Designing a nanobody against molybdenum cofactor guanylyltransferase

The target, molybdenum cofactor guanylyltransferase from Mycobacterium sp.: MAAGKPASLAGVVLAGGASPWQGREKAMKQVPGSLAPMTMVEHAVSVVGERCQPVFVVASPGQSLPELPAQVVRDDVRGHGVLSAISRGLHAAAEAGATWAFLCSVDAAVLTVDVIDAVAARAAEVDADIVLPWDGSNHYLAAVYRTELAGQVDDLVAAGERNLPALIDRVDSQRVVISDSRPPADAKPTSGLRSLLGIGR

The starting nanobody, numbered sequentially along its chain: QVQLVEYGGGSVQAGGYLRLSCVASGSTRRLLVMGWYRQAPGKERELVASIISIGMTYYADSVKGRFTISRDNAKNTVYLQMNSLKPEDTAVYYCAASYDSLPDSAYWGQGTQVTVSS

In silico complex, binder last:
């Protein structure tokens, strides 16, 4: 029987939002202008899956999701906010043997494989609990978390806390500056094709 | 700088088959999305099939059951097996790829002609 491989960086995609109608609606929305007709949750799993194994999707109770190449776990406690979903995902990652997880919401504006690479590389260099991208704003829901934080998140939830600032105030975070510029190969397709399609210049 | 080169176009009788391939060079990491679009004269470019690096596939309704997309991640190469070809499949077929799936960040090939005679 082949031995299991240890997980190097797990992925956690939060498919349920802090607001049930906003999170559930966003997960199933189509990504605008995509080369593939993906829902937001399919896109998030695709990006996270480039660097993370295993990938967990944390869903609200009863939330409909497409078939995903990821393990779906449900946050059984409705209405406990984003901290409960984070706890569920970090516990799943820890049980899979990961010491770090890349954790994101389905609507994270900065979610790219390059961002995952940047925060993961920085996490290997510093002694922090969370490593997040910064472009003028903090993006805690597109960031690398130590899975051992799950216990602290549990304590916050048990104390009645529901929202991310309660966690942030207790942990050591490190920011990685990301550019608002395009990557070097970003948007320079063959010019003839762009002109033919009427897509930008 | 990523460059895409299509292979395998040509002329075939209706009911026949062709296999297209597209090789990406110059990439710094695995391309998240690779796929095929086609444009017939006087028509807008349309998605034919796309495939995500982790294996998810998407097909236009007009080709489902007849076309199969696959990829070799190690070679950054995408393939399109086209079976049961029809004259309405006649078009220029373009390879496209992106690190992040968005069309504004996509790389495009020069295209290869597929002609299906009745």
């Amino acid at each position: 029987m082949a031995a299991g491989k240890p997980a190097s960086l797990a992925g956690v995609v939060l498919a349920g939002g802090a607001s049930p109608w906003q999170g559930r609606e966003k997960a199933m929305k189509q990504v605008p202008g995509s080369l593939a007709p993906m829902t937001m949750v399919e896109h998030a799993v695709s990006v996270v899956g480039e660097r993370c194994q295993p990938v967990f999707v944390v869903a609200s109770p009863g939330q409909s999701l497409p078939e995903l190449p990821a393990q779906v776990v449900r946050d059984d406690v409705r209405g406990h906010g984003v901290l409960s979903a984070i706890s569920r995902g970090l516990h799943a990652a820890a049980e899979a043997g990961a010491t770090w997880a890349f954790l994101c919401s389905v609507d994270a504006a900065v979610l790219t494989v390059d961002v995952i690479d940047a925060v993961a590389a920085r996490a290997a260099e510093v002694d922090a609990d969370i490593v997040l991208p910064w472009d003028g704003s903090n993006h805690y829901l597109a960031a690398v978390y130590r899975t051992e934080l799950a216990g602290q998140v549990d304590d916050l939830v048990a104390a009645g806390e529901r929202n991310l600032p309660a966690l942030i105030d207790r942990v050591d975070s490190q920011r990685v500056v990301i550019s608002d510029s395009r990557p070097p190969a970003d948007a320079k397709p063959t010019s003839g094709l762009r002109s033919l399609l009427g897509i930008g210049r | 700088q990523v460059q895409l080169v299509e292979y395998g176009g040509g002329s075939v009788q209706a009911g026949g088959y062709l296999r297209l391939s597209c090789v990406a060079s110059g990439s710094t990491r695995r391309l998240l999305v690779m796929g095929w679009y086609r444009q017939a004269p006087g028509k807008e470019r349309e998605l034919v099939a796309s495939i995500i690096s982790i294996g998810m596939t998407y097909y236009a309704d007009s080709v489902k059951g007849r076309f199969t997309i696959s990829r070799d991640n190690a070679k950054n190469t995408v393939y399109l097996q086209m079976n049961s070809l029809k004259p309405e499949d006649t078009a220029v077929y373009y390879c496209a790829a992106s690190y992040d799936s968005l069309p504004d960040s996509a790389y495009w090939g020069q295209g290869t002609q597929v002609t299906v005679s009745s």

Every structure and effect on binding described here is computed rather than measured.

1. Carrying I52F and Y107F, the binder is predicted to attach to the target less firmly. In CDR2, Ile52 rests on the target's Met38; the larger Phe also reaches Ala36 and Ser46, and the binder shifts position. In CDR3, Tyr107 hydrogen-bonds to the backbone of the target's Ala185, whereas Phe, lacking the hydroxyl, makes no lasting contact. Either crowding or the lost bond could be responsible.

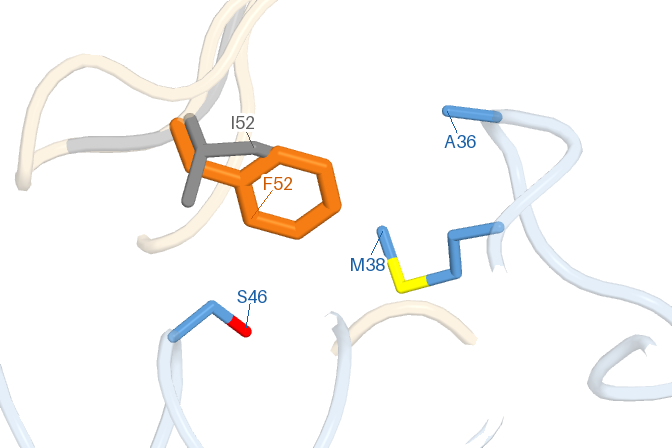
I52F beside the target's Ala36, Met38 and Ser46, with the old side chain gray, the new one orange and target residues blue. In every panel, a dashed line is a polar contact in that particular model; the description keeps to bonds found in a majority of the models.

2. With V33R and S101D, predicted affinity falls sharply. Val33 in CDR1 lies against the target's Leu35, and Ser101 in CDR3 bonds to that leucine backbone to backbone. The variant has no reliable modelled placement, perhaps because charged side chains suit this greasy neighborhood poorly.

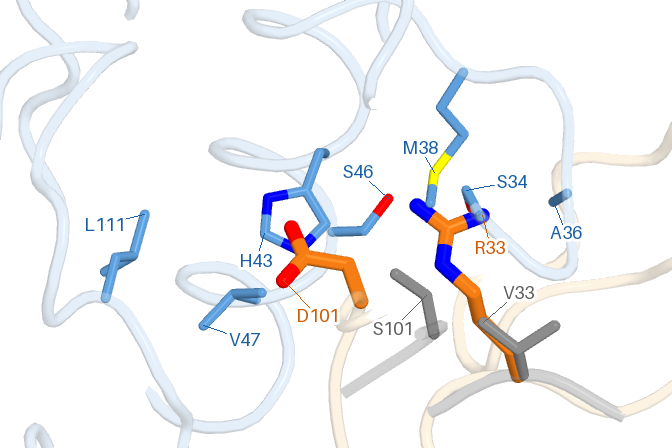
V33R and S101D laid onto the earlier pose, near the target's Ser34, Ala36 and His43.

3. The variant with S50F and M56Y performs far worse in prediction than the best design so far. In CDR2, Ser50 meets the target's Ala36 and Met56 meets Pro69. With rings at both positions, no convincing complex emerges, suggesting that at least one lacks room.

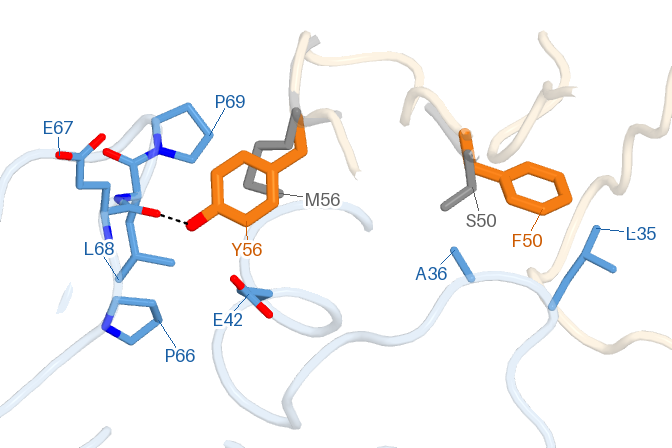
S50F and M56Y near the target's Ala36, Glu42 and Pro69.

4. S50R with Y58F brings a large loss in computed affinity, again without a dependable binding position. Tyr58 in CDR2 covers the target's Ala36, Pro37 and Met38. Phe retains that ring, so the long, charged Arg50 is the likelier cause, though neither swap is tested alone.

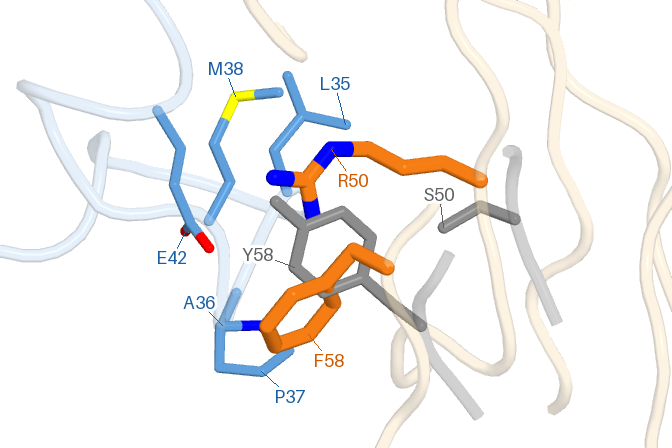
S50R and Y58F near the target's Ala36, Pro37 and Met38.

5. Carrying S101G, P103I and D104E in CDR3, the binder is expected to attach more firmly. Gly101 keeps the backbone bond to the target's Leu35 and adds one to Ser34. Pro103 simply lies against the target's Gly33; Ile, which has the backbone NH that proline lacks, bonds to that glycine's backbone and also touches Leu35. Position 104 remains peripheral, while the binder's Asp100 gains a backbone bond to the target's His43. A closer fit between the two loops probably explains the gain, and all three swaps are kept.

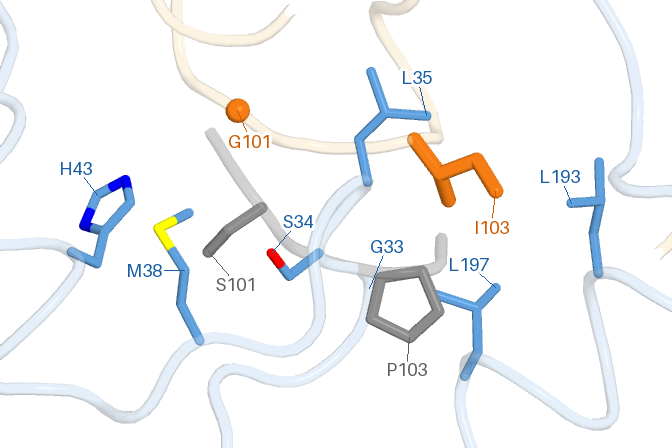
S101G and P103I beside the target's Gly33, Ser34 and Leu35.

6. With I52T and L102G, modelled affinity increases. The smaller, polar Thr52 trades the target's Met38 for Ser46, and the binder's Arg30 settles against the target's Glu50. Leu102 only grazes the target's loop from Val31 to Leu35, so glycine gives up little and may let CDR3 bend more easily. The credit cannot be divided, and both swaps are carried forward.

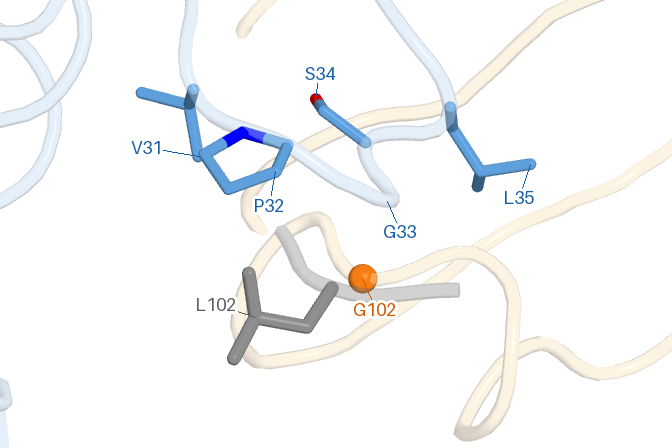
L102G beside the target's loop from Val31 to Leu35.

7. The variant with R30N and S53D is predicted to do far worse than the best design so far, and its placement is uncertain. Both original residues engage the target's Glu50, Arg30 in CDR1 through a salt bridge and Ser53 in CDR2 through a hydrogen bond. Removing a positive charge and adding a negative one plausibly turns attraction into repulsion.

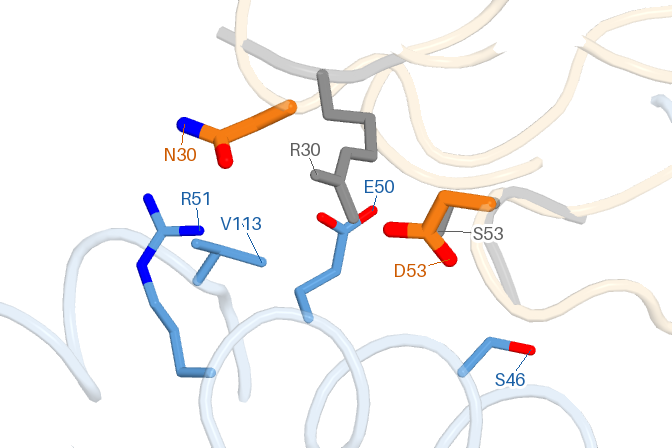
R30N and S53D laid onto the earlier pose, near the target's Ser46 and Glu50.

8. L32Y with S50L gives a large loss in predicted affinity. Leu32 in CDR1 sits on the target's helix at Ser46, Val47 and Glu50. Tyr leaves Glu50, reaches Met38 and hydrogen-bonds to His43, while Leu50 adds contact with the target's Leu35. But the binder shifts, its Ile54 losing the target's Pro69 and its Asp100 the bond to His43. The extra bulk seems to buy local contacts at the expense of overall fit.

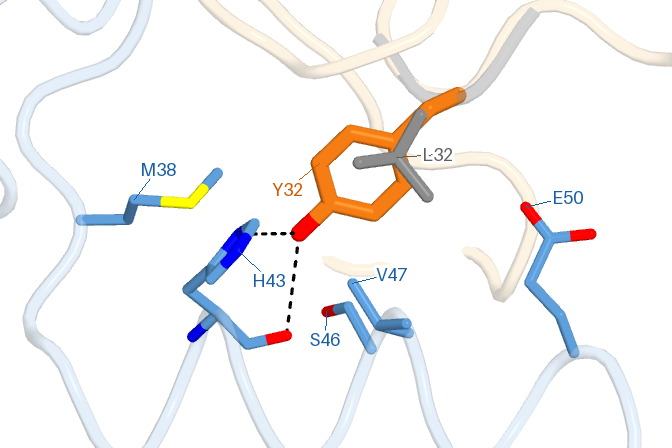
L32Y, with the old binder laid onto the new pose, near the target's His43, Ser46 and Val47.

9. Carrying M56K and G101H, the binder is expected to attach much less firmly, and it finds no clear position. Met56 lies on the target's Glu42 and Pro69, where lysine might in principle pair with the acid. Gly101 bonds through its backbone to the target's Ser34 and Leu35, an approach that may be too close for a histidine ring.

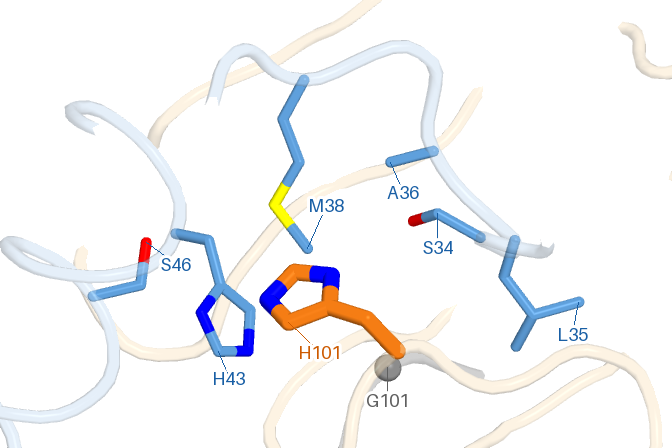
G101H laid onto the earlier pose, near the target's Ser34, Leu35 and His43.

10. With L32F, G101S and I103P, computed affinity drops steeply. The last two swaps restore starting residues, and the backbone bonds to the target's Gly33, Ser34 and Leu35 disappear, although Ser101 bonds to His43. Phe32, like Tyr before it, reaches the target's Met38 and His43 while the binder's Ile54 loses Pro69. Both the ring and the loosened CDR3 may contribute.

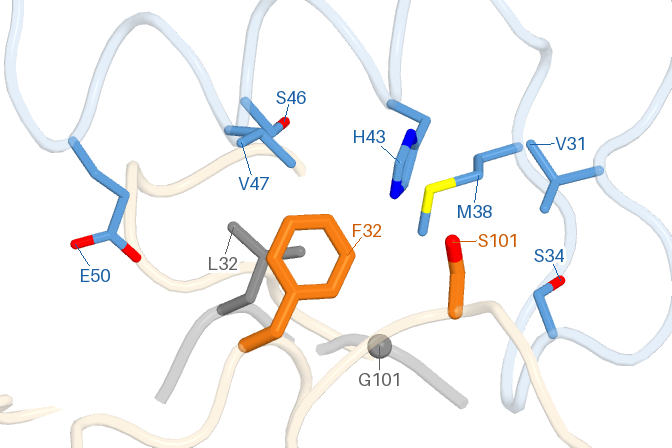
L32F and G101S near the target's Ser34, Met38 and His43.

11. The variant with Y58D and G102S performs far worse in the model than the best design so far, with no trustworthy placement. Tyr58 spans the target's Ala36, Pro37, Met38 and Glu42, whereas Gly102 only brushes the target. Asp58 removes a broad surface and puts an acid near Glu42, making it the stronger suspect.

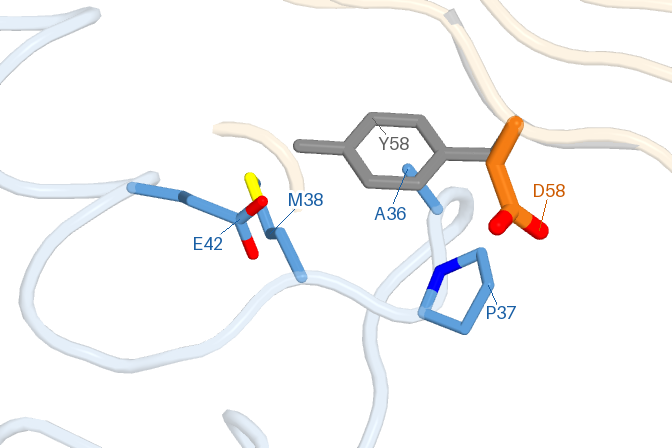
Y58D laid onto the earlier pose, near the target's Ala36, Pro37, Met38 and Glu42.

12. S53D, A97H and G101D together cause a large predicted loss in affinity and leave the complex poorly defined. Ala97 in CDR3 scarcely reaches the target's Leu35. The new acids offer likelier explanations: one replaces the hydrogen-bond partner of the target's Glu50, and the other may crowd the backbone pairing with Ser34 and Leu35.

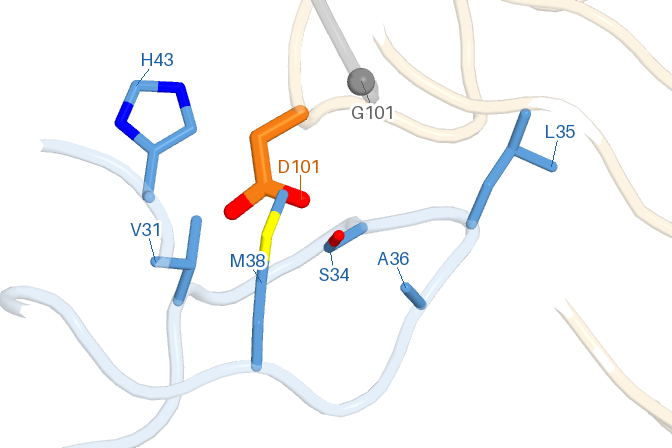
G101D laid onto the earlier pose, near the target's Ser34, Leu35 and His43.

13. Carrying I54L and A97V, the binder is predicted to attach about as firmly as before. Ile54 in CDR2 nestles among the target's Val45, Ser46, Gly49 and Pro69. Leu keeps only Val45 and Pro69, and the binder's Thr52 loses Ser46, while Val97 stays at the fringe of the target's Leu35. Preserving the hydrophobic contacts appears sufficient, but neither swap is kept.

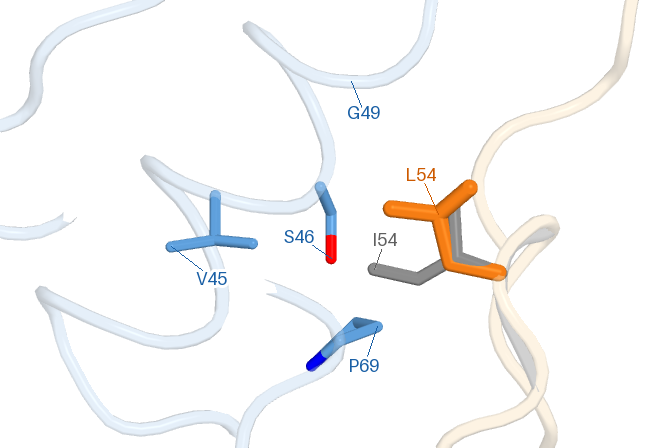
I54L, with the old binder laid onto the new pose, near the target's Val45 and Pro69.

14. With L32N, I54G and I103Y, expected affinity decreases greatly, and no credible complex forms. Three aliphatic contacts change at once: Leu32 on the target's helix turns polar, Ile54 by Val45 and Pro69 loses its side chain, and Ile103 on Gly33 and Leu35 becomes a bulky ring. Any of these could be responsible.

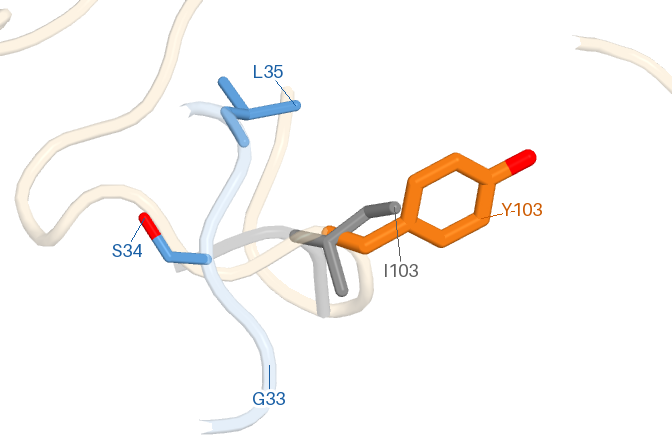
I103Y laid onto the earlier pose, beside the target's Gly33, Ser34 and Leu35.

15. The variant with S53D, G101E and I103V fares far worse in prediction than the best design so far and cannot be placed with confidence. Val only shortens the side chain lying on the target's Gly33 and Leu35. As in trial 12, the likelier problems are acids facing the target's Glu50 and its Ser34–Leu35 backbone.

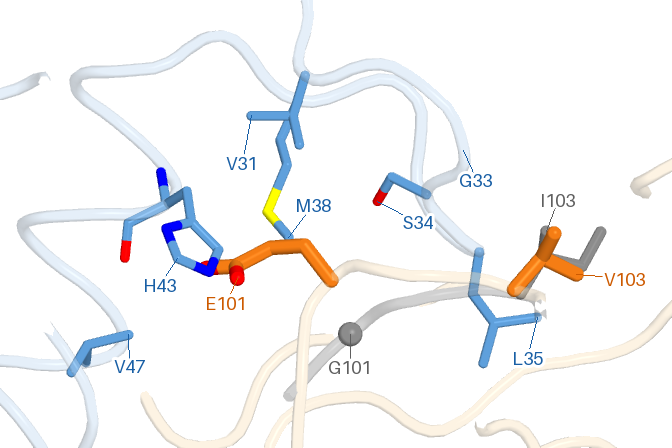
G101E and I103V laid onto the earlier pose, near the target's Gly33, Ser34 and Leu35.

16. S50E, Y58I and D100S produce a large loss in modelled affinity, with no settled binding position. Glu50 of the binder brings charge to the target's nonpolar Ala36, and Ile58 removes the ring covering Pro37 and Met38. Asp100 bonds to the target's His43 through its backbone, which serine could also do, so suspicion falls on the CDR2 swaps.

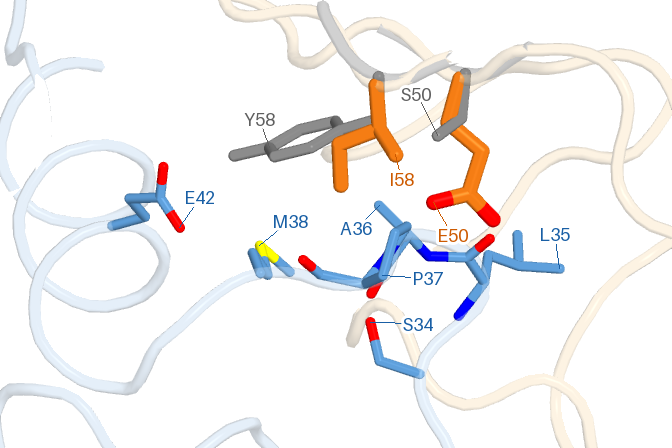
S50E and Y58I laid onto the earlier pose, near the target's Ala36, Pro37 and Met38.

17. Carrying L31Q and G102A, the binder is predicted to attach far less firmly. Leu31 in CDR1 has no persistent contact, and Gln just brushes the target's Glu50, which the binder's Ser53 now rests against. Ala102, like Gly, only skims the target's Gly33 to Leu35. The contacts do not explain so large a loss.

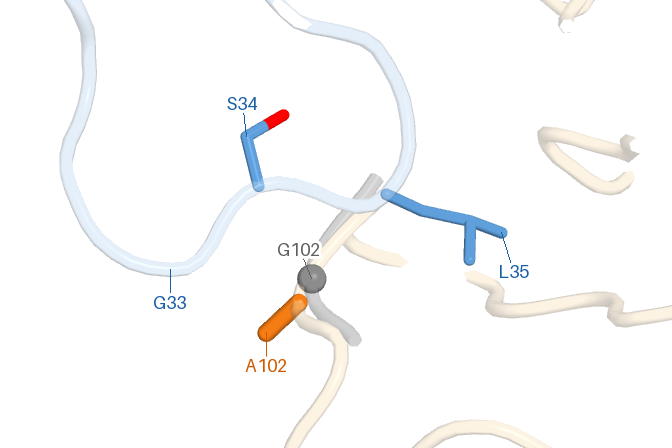
G102A beside the target's Gly33, Ser34 and Leu35.

18. With L31F and Y99F, predicted affinity increases. Phe31 only grazes the target's Glu50, and position 99 in CDR3 makes no lasting contact before or after. Elsewhere, Thr52 gains a hydrogen bond to the target's Ser46 and Ser53 settles against its Glu50, while Arg30 loses its salt bridge and Asp100 its bond to His43. The benefit is presumably indirect, perhaps through loop shape, and both swaps are kept.

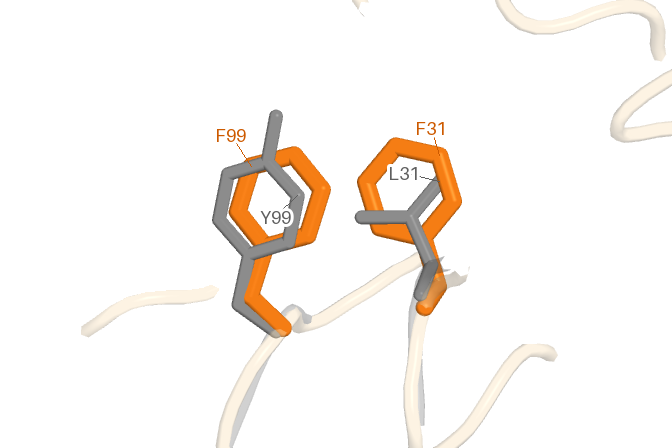
L31F and Y99F, with the old binder laid onto the new pose and no target residue near enough to draw.

The best design overall comes from trial 18. It carries L31F, I52T, Y99F, S101G, L102G, P103I and D104E, has a confidently modelled interface, and is predicted to bind far better than the start.

Its sequence: QVQLVEYGGGSVQAGGYLRLSCVASGSTRRFLVMGWYRQAPGKERELVASITSIGMTYYADSVKGRFTISRDNAKNTVYLQMNSLKPEDTAVYYCAASFDGGIESAYWGQGTQVTVSS

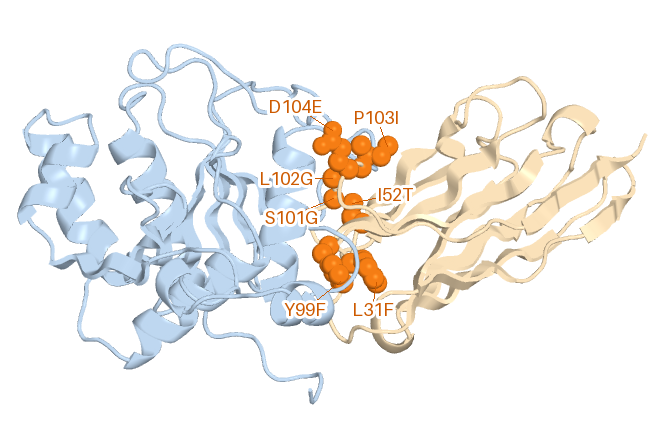
The final complex, with the target pale blue, the binder pale orange and the changed side chains as orange spheres.

The predictions favor a binder that grips the target's Gly33–Met38 loop and the neighboring helix. The target's Leu35 is central, surrounded by the binder's Val33, Tyr37, Ala96, Ile103, Ala106 and Trp108. Gly101 and Ile103 supply backbone bonds to that loop, with glycine preferred between them. The binder's small Ser50 and aromatic Tyr58 cover the target's Ala36, with the ring extending over Pro37 and Met38.

Along the helix, the predictions favor Leu32, Ile or Leu at 54, and Met56 for packing, with Thr52 and Ser53 offering hydroxyls to the target's Ser46 and Glu50. The binder's Arg29 pairs with the target's Asp114, while the Arg30 salt bridge appears dispensable. Since every swap is tested in combination, the cautions remain inferences: avoid rings at binder positions 32 and 52, bulk or charge at 50 and 101, an acid at 53, and loss of the ring at 58.